# Designing a minibinder against gamma-glutamylcyclotransferase

A phenylalanine on a strand, with leucines and tyrosines for neighbours and charged and polar loops around it, marks the site studied here on the gamma-glutamylcyclotransferase of Haliea sp. The binder is a helical minibinder of 94 residues.

Target sequence: MLQLFVYGSLKRGFHNHANYVPSPARIEDARVWGRLYGLKYGFPALEIAPQQVLLNGSGNPESDLQQQRAASPLEFARPEGDWDLVHGELVTLVNPRRDLPAVDRLEAFRPGRRSLYQRSLVPVQTDRGVVAGWVYWMHRVGSGQRLRSGRWE

Starting binder: MQAKIDGLLKRMLALNKKMQAVRKKTKGYPKYRKEINNLLTANLMLRKDLHMLEQSDLSPEDAEKVHAGLTKENDALKKEFNAFKARAKKALGF

A model of the two together, with the target as the first chain:
């Protein structure tokens, strides 16, 4: 099953959750290392240290699932530099072939094209331990207020 | 343009809150919840498109065309929301 780290409108209690994450196998509190920003557009954006990226997402959800399963995220090490603990939820999708393309469109990830938003596999900390999870992020947010708390509410 | 998109979002959230307050006594609520969620998603996509436009390296002419298109899309979404609001208020009794 495909594991997706969410930190914005896909979280439980937010308006996109029910439409884009129907009947998940699991939802759990989770954390990633990054820089979280609140944008003037009313949604968050996330920067991730490139050295944390295990793999970049593709246009094929089944290939992405197989790569996630093959990944071994051994440690939840803080990357070098000025990074925060970003708080969100790890959502486990039962049918990524059905559900992942719609989430990619919502998050403006455009595999095979120039894309401002990326989806990459990174280490995710959960109460169960460290797992590989997919996250939407940007190389450079450009503007916005950094949320040092690591929480977008 | 951002002020118009934000203004429409505030109206959508206010209506959604009213609809949630009556959800327990309304048999048709799941249909209306889906419709308002679709409107909220369309608004979010306009906000993401605006972010992408402001981050873009498009020519001033191309940027102006995209801006005009987003304005037209928001106006259409506003009309769709107003029609939905009227139906929801009548059907749900508020």
């Amino acid at each position: 099953m495909l594991q997706l780290f969410v930190y914005g409108s896909l979280k439980r209690g937010f308006h996109n959750h029910a439409n884009y994450v129907p009947s998940p196998a699991r939802i759990e509190d989770a954390r990633v290392w990054g820089r979280l920003y609140g944008l003037k557009y009313g949604f968050p954006a996330l920067e991730i240290a490139p050295q944390q990226v295990l793999l970049n997402g593709s246009g094929n959800p089944e290939s992405d699932l197989q790569q996630q399963r093959a990944a071994s995220p051994l440690e939840f090490a803080r990357p070098e530099g000025d990074w925060d603990l970003v708080h969100g939820e790890l959502v486990t999708l039962v049918n990524p072939r059905r559900d992942l393309p719609a989430v990619d469109r919502l998050e403006a990830f455009r595999p095979g094209r120039r894309s401002l938003y990326q989806r990459s596999l990174v280490p995710v900390q959960t109460d169960r331990g460290v797992v590989a999870g997919w996250v939407y992020w940007m190389h450079r947010v450009g503007s916005g207020q950094r949320l040092r708390s690591g929480r977008w509410e | 343009m951002q002020a118009k998109i934000d203004g429409l979002l505030k109206r959508m959230l206010a209506l959604n809150k009213k609809m949630q307050a009556v959800r327990k006594k309304t048999k048709g609520y799941p249909k209306y919840r889906k419709e308002i969620n679709n409107l909220l998603t369309a608004n979010l996509m306009l906000r993401k498109d605006l972010h992408m436009l402001e981050q873009s390296d498009l020519s001033p002419e191309d940027a102006e065309k995209v801006h005009a298109g987003l304005t037209k899309e928001n106006d259409a979404l506003k009309k769709e929301f107003n029609a939905f609001k009227a139906r929801a208020k009548k059907a749900l009794g508020f």

Every structure and effect on binding below is a computed estimate, presumably reasonable but never measured. Each variant is built on and compared with the reference, the best design so far, and its changes carry forward only if it becomes the new reference.

## 1. Y32->L + H51->M

In the prediction, Y32->L + H51->M renders the binder far stickier toward the target, and this variant becomes the reference. The starting design has no reliable placement, whereas M51, on helix 2, now nestles among target L39, Y41, F43, L116 and M138. Flexible, nonpolar methionine probably suits this hydrophobic pocket better than histidine. L32, on the same helix, makes no lasting contact, though it may help indirectly.

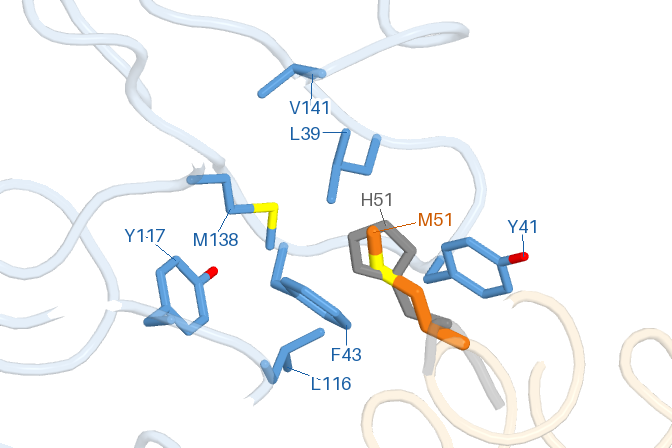
H51->M beside target L39, Y41, F43, L116 and M138, with the old side chain gray, the new one orange and target residues blue. Only one of the repeated predictions is pictured each time, with dashes for its possible hydrogen bonds; the discussion ignores those that don't recur across predictions.

## 2. Q2->L + L44->S

Our model suggests that Q2->L + L44->S greatly hinders recognition of the target. On helix 1, L2 rests against target K40 and Y41 but lacks glutamine's hydrogen bond to the K40 backbone. On helix 2, small, polar S44 gives up leucine's packing against target F43, probably the costlier loss. Binder R47 also loses its bond to the target G42 backbone.

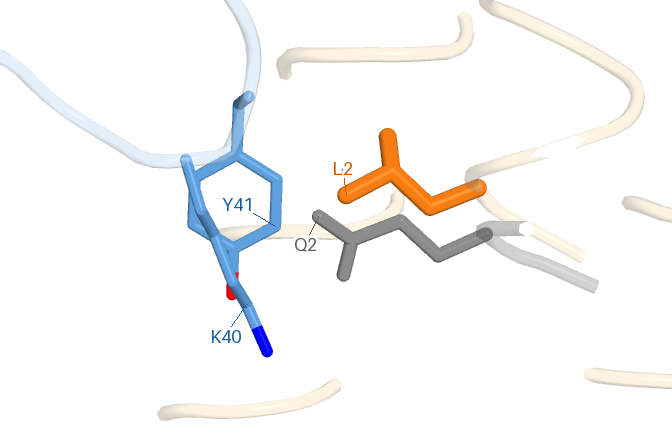
Q2->L beside target K40 and Y41.

## 3. Q2->E + M51->E

The modelled interface after Q2->E + M51->E is plausibly far less stable, and the binder can no longer be placed with confidence. Glutamate brings a charge to the hydrophobic pocket that M51 fills. The cost of burying it is a likely cause, although E2, replacing a contact with target K40 and Y41, may contribute.

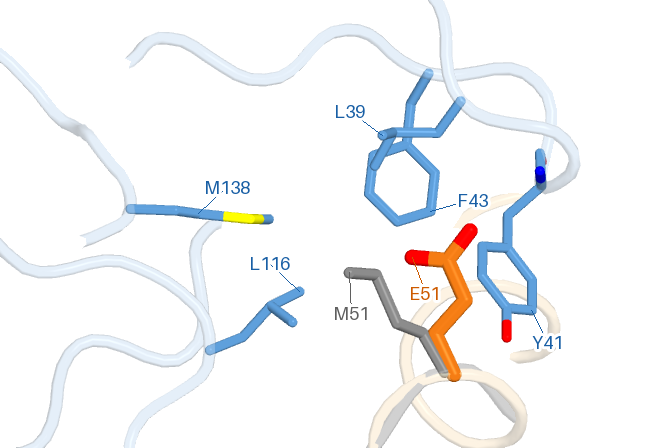
M51->E laid onto the reference pose, among target L39, Y41, F43, L116 and M138.

## 4. Q2->W + T41->S

As computed, Q2->W + T41->S leaves the binder about as sticky as before, so the reference stands. W2 still lies against target Y41 but lacks the bond to the target K40 backbone, which therefore seems dispensable. On helix 2, serine preserves threonine's hydroxyl and its hydrogen bond to target N16. Elsewhere, binder D49 gains a salt bridge with target R110.

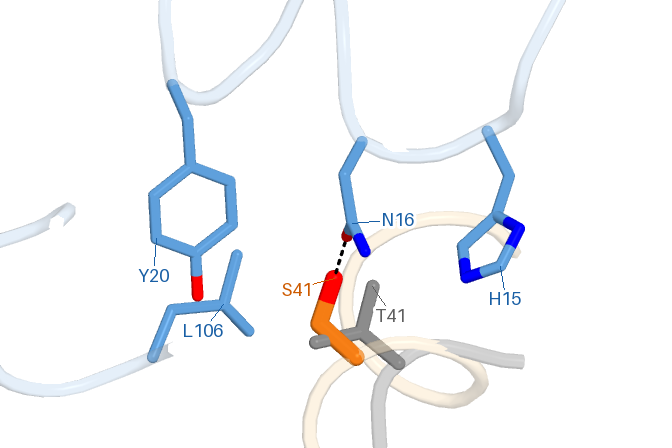
T41->S beside target H15, N16, Y20 and L106.

## 5. T41->N + L44->F

The model suggests that T41->N + L44->F severely impairs recognition. N41 hydrogen-bonds to target Y20 instead of N16, while F44 keeps target F43 and also reaches L106. Binder N37 and R47, however, stop packing against target H15 and Y41, respectively. The larger side chains may nudge helix 2 out of its fit.

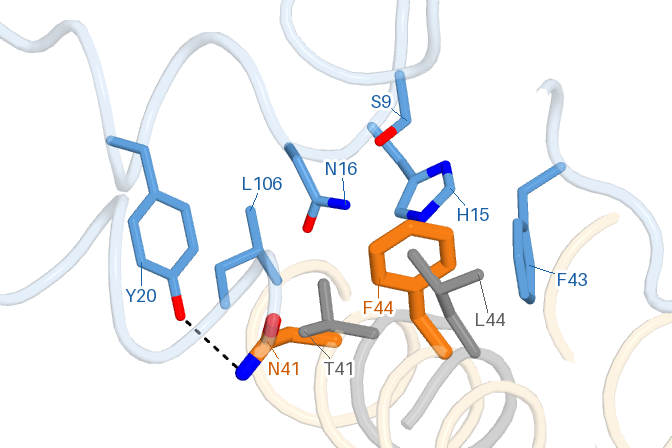
T41->N + L44->F among target H15, N16, Y20, F43 and L106.

## 6. M45->D + K48->L

After M45->D + K48->L, the predicted interface is far less stable, with no dependable pose. In the reference, both positions face the target from helix 2. M45 leans on target L106, while K48 lies along target F43 and L116, bonds to the L106 backbone and forms a salt bridge with E107. Leucine cannot supply those polar links, and aspartate is a poor partner for L106, so either change could be responsible.

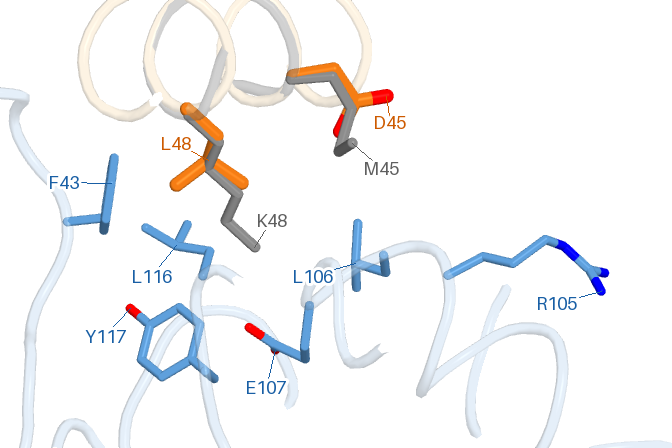
M45->D + K48->L laid onto the reference pose, near target F43, L106, E107 and L116.

## 7. L40->I + R47->K

L40->I + R47->K is predicted to make the binder much less sticky, leaving its placement uncertain. On helix 2 of the reference, L40 rests on target H15, and R47 bonds to the backbone of target Y41 and G42 while touching Y41 and F43. Both changes look conservative, but lysine lacks arginine's broad array of hydrogen-bond donors, and isoleucine branches closer to the helix. Either difference could matter.

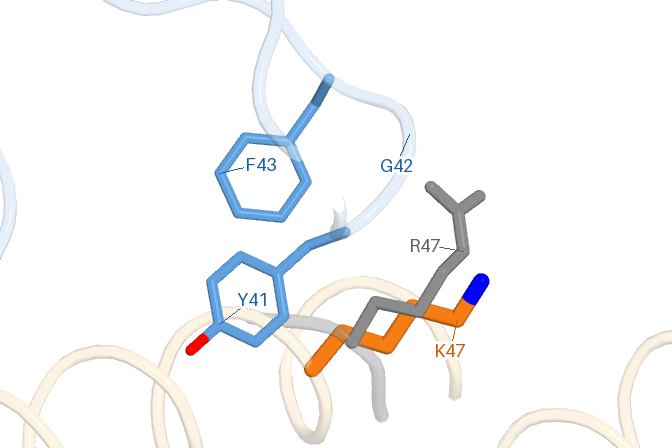
R47->K beside target Y41, G42 and F43.

## 8. K48->Y + M52->Q

Our model indicates that K48->Y + M52->Q strongly hinders recognition, and no convincing complex emerges. Tyrosine is bulky and cannot reproduce lysine's salt bridge with target E107, a plausible cause. The simultaneous removal of M52, which lies against target R114 and L116 from helix 2, prevents a firm attribution.

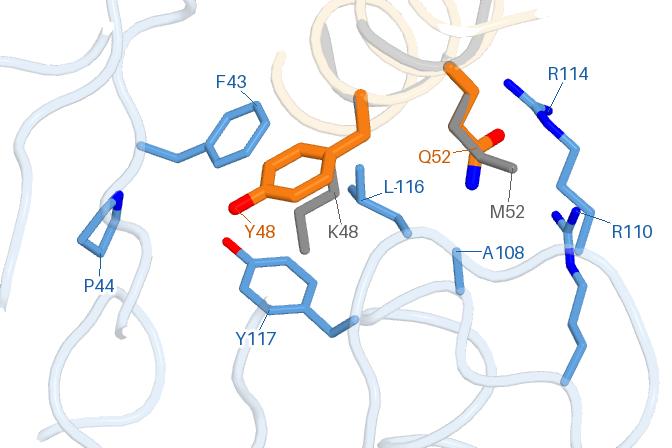
K48->Y + M52->Q laid onto the reference pose, near target F43, R110, R114 and L116.

## 9. T41->V + M51->F

The computed interface after T41->V + M51->F is plausibly much less stable. Valine has threonine's shape without its hydroxyl, and trades the bond to target N16 for packing against Y20 and L106. F51 occupies the methionine's pocket but misses target L116, and binder N38 loses its bond to target N19. The missing hydroxyl, the rigid ring or both may be at fault.

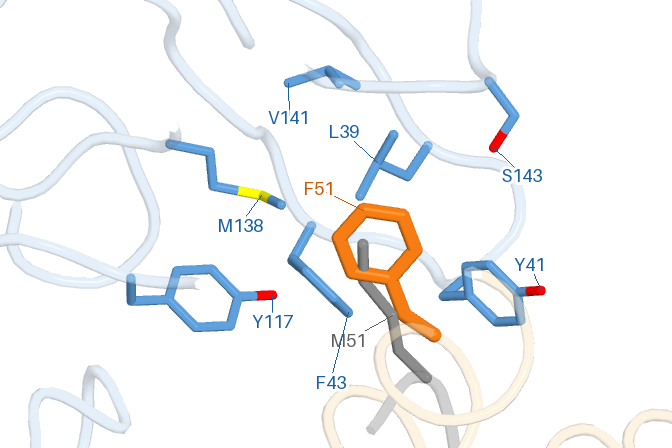
M51->F among target L39, Y41, F43, Y117 and M138.

## 10. M45->K + M51->H

In the model, M45->K + M51->H renders the binder far less sticky. K45 abandons methionine's contact with target L106. H51, the starting residue, touches target Y41, F43 and M138 and bonds to Y117, but misses L39 and L116. Binder K48 also loses its bond to the target L106 backbone. The new polar link apparently cannot repay the lost hydrophobic packing.

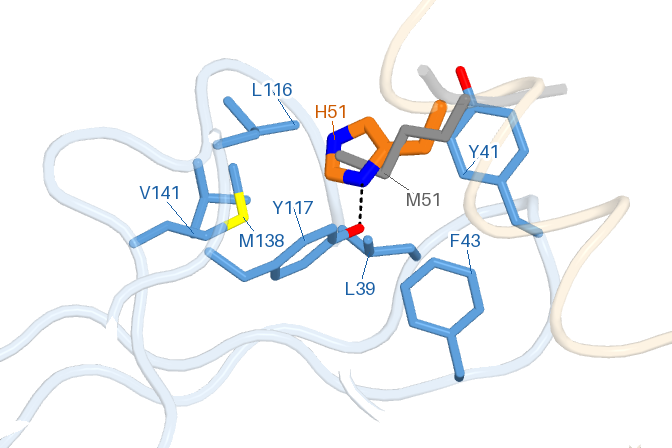
M51->H among target L39, Y41, F43, L116, Y117 and M138.

## 11. L40->A + K48->L

The prediction is that L40->A + K48->L sharply reduces recognition, with no trustworthy binding arrangement. Alanine is probably too short to cover target H15, and leucine again removes the amine that engages target L106 and E107. The recurrence points toward K48, although neither leucine variant isolates it.

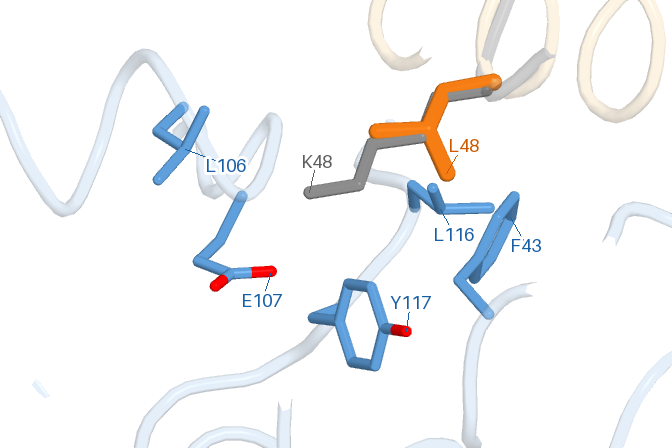
K48->L laid onto the reference pose, near target F43, L106, E107 and L116.

## 12. L44->V + R47->K

With L44->V + R47->K, the interface is expected to be far less stable. The shorter V44 leaves target F43 and only grazes H15. K47 retains its bond and packing with target Y41 but loses G42 and F43. Both changes thus withdraw from the same target strand, which may explain the decline.

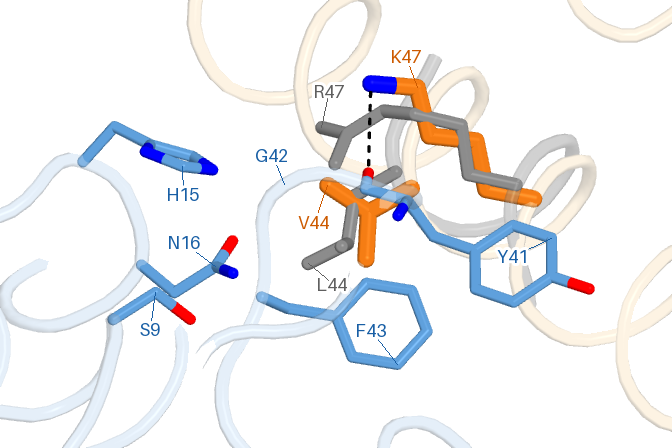
L44->V + R47->K beside target H15, Y41, G42 and F43.

## 13. Y29->D + V66->E

As modelled, Y29->D + V66->E makes the binder far stickier, and this variant becomes the reference. Neither position 29, in a loop, nor position 66, on helix 3, holds a contact with the target before or after, so local contacts do not explain the gain.

Elsewhere, binder D6 gains a salt bridge with target K40, and binder L9 settles against target K40 and Y41. Binder Q2 loses its bond to the target backbone, and R47 its aromatic packing. The new acids may act indirectly, perhaps by altering the fold or charge balance of this lysine-rich binder.

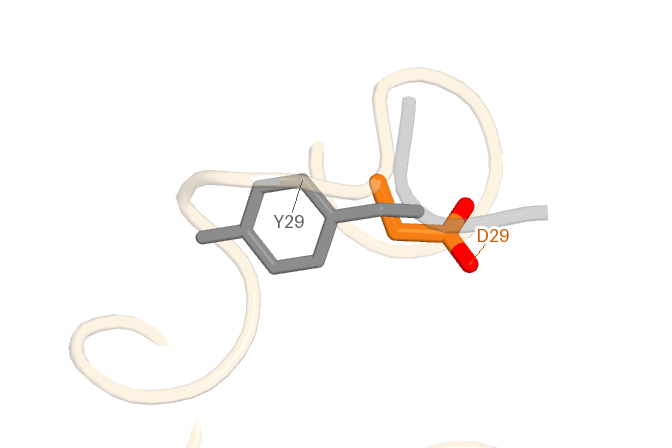
Y29->D, with no target residue near enough to be drawn.

## 14. L13->Y + N38->F

Our model suggests that L13->Y + N38->F hinders recognition. On helix 1, L13 only brushes target K40, Y41 and G42, whereas tyrosine packs against them and bonds to their backbone. On helix 2, F38 replaces a hydrogen bond to target N19 with simple packing. Binder R23 and K34 also lose their bonds to target G13 and N19, respectively. These polar losses seem to outweigh whatever the tyrosine adds.

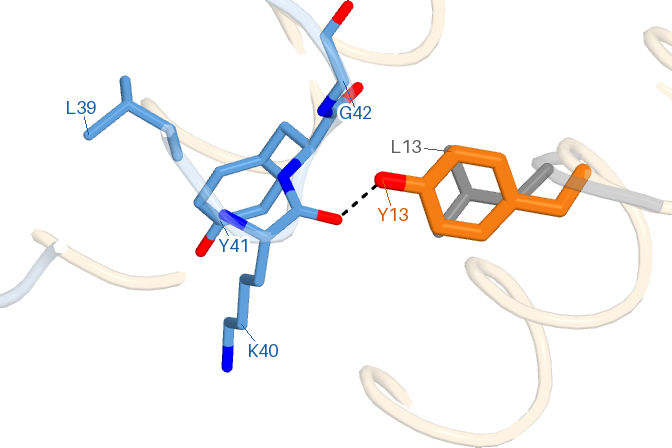
L13->Y beside target L39, K40, Y41 and G42.

## 15. A21->E + M52->E

The modelled interface after A21->E + M52->E is plausibly as stable as before, and neither change is kept. Position 21, on helix 1, stays out of steady contact. E52 retains target L116 and gives up methionine's contacts with R114 and S115, but forms a salt bridge with R110. Near these target arginines, charge pairing appears to substitute for packing.

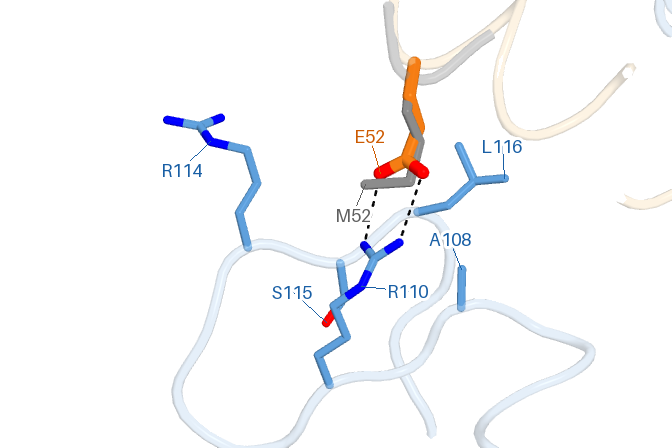
M52->E beside target R110, R114, S115 and L116.

## 16. K48->P + E54->G

K48->P + E54->G is computed to leave the binder much less sticky. P48 touches target F43 but loses L106, E107 and L116. G54 forfeits glutamate's salt bridge with target K40 and hydrogen bond to Y41. Proline and glycine both tend to destabilize helices, so helix 2 itself may also suffer.

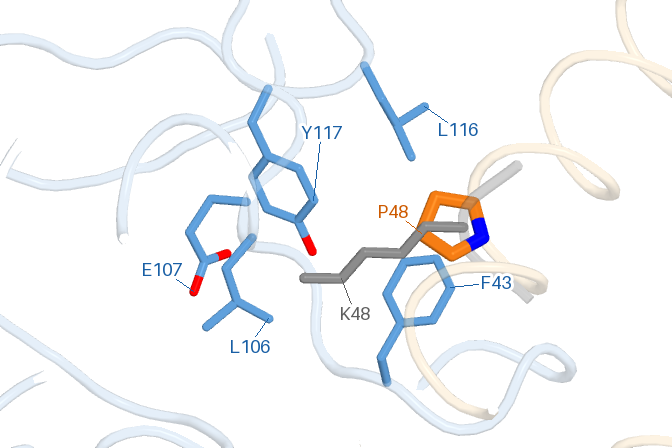
K48->P beside target F43, L106, E107 and L116.

## 17. L9->I + Q55->R

The model suggests that L9->I + Q55->R does not appreciably affect recognition, so the reference stays. I9 lies against target K40 and Y41 just as leucine does. On helix 2, Q55 only skims target R114 and L116, while R55 makes backbone-mediated hydrogen bonds with target R114 and R140. Such peripheral bonds may add little because water competes for them.

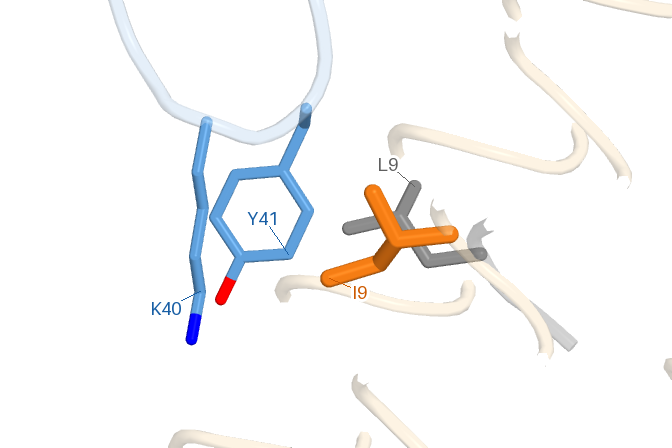
L9->I beside target K40 and Y41.

## 18. M52->L + E54->A

After M52->L + E54->A, the predicted interface is about as stable as before, and the reference is retained. L52 keeps only target L116, while A54 loses the links to target K40 and Y41 and merely grazes the latter. Those links thus seem expendable, which suggests that variant 16 suffers mainly from its proline or a weakened helix.

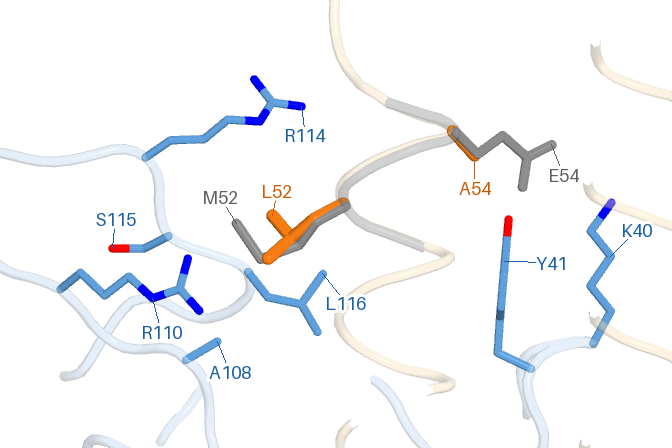
M52->L + E54->A near target K40, Y41, R110, R114 and L116.

## The final design and what the target wants

The best design is variant 13, which carries Y29->D + Y32->L + H51->M + V66->E. It has a confidently modelled interface and is predicted to bind far better than the start.

Final binder: MQAKIDGLLKRMLALNKKMQAVRKKTKGDPKLRKEINNLLTANLMLRKDLMMLEQSDLSPEDAEKEHAGLTKENDALKKEFNAFKARAKKALGF

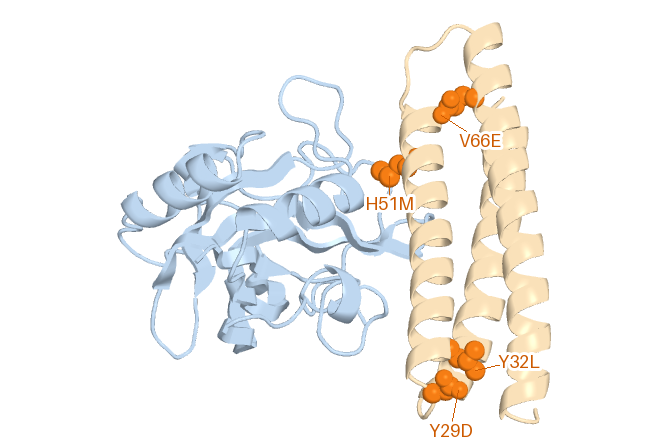
The whole final complex, with the target pale blue, the binder pale orange and side chains that differ from the start as orange spheres.

The predictions favor an interface carried by binder helix 2, although paired changes make each position's role an inference. At its centre, they favor a flexible, nonpolar M51 in the pocket of target L39, Y41, F43, L116 and M138. Binder L40, L44 and M45 add hydrophobic packing against target H15, F43 and L106, respectively.

Around this core, they favor lysine at 48 for target E107 and the L106 backbone, arginine at 47 for the target Y41 backbone, a small hydroxyl side chain at 41 for target N16, and a hydrogen-bonding residue at 38 for target N19. The acidic pair D29 and E66 is favored despite making no steady contact, while binder positions 2, 9, 21, 52, 54 and 55 tolerate some variation.

The predictions disfavor charged or aromatic residues at 51, charges at 45, smaller or bulkier residues at 44, and helix breakers in helix 2. Even conservative swaps along this central face are best treated with caution.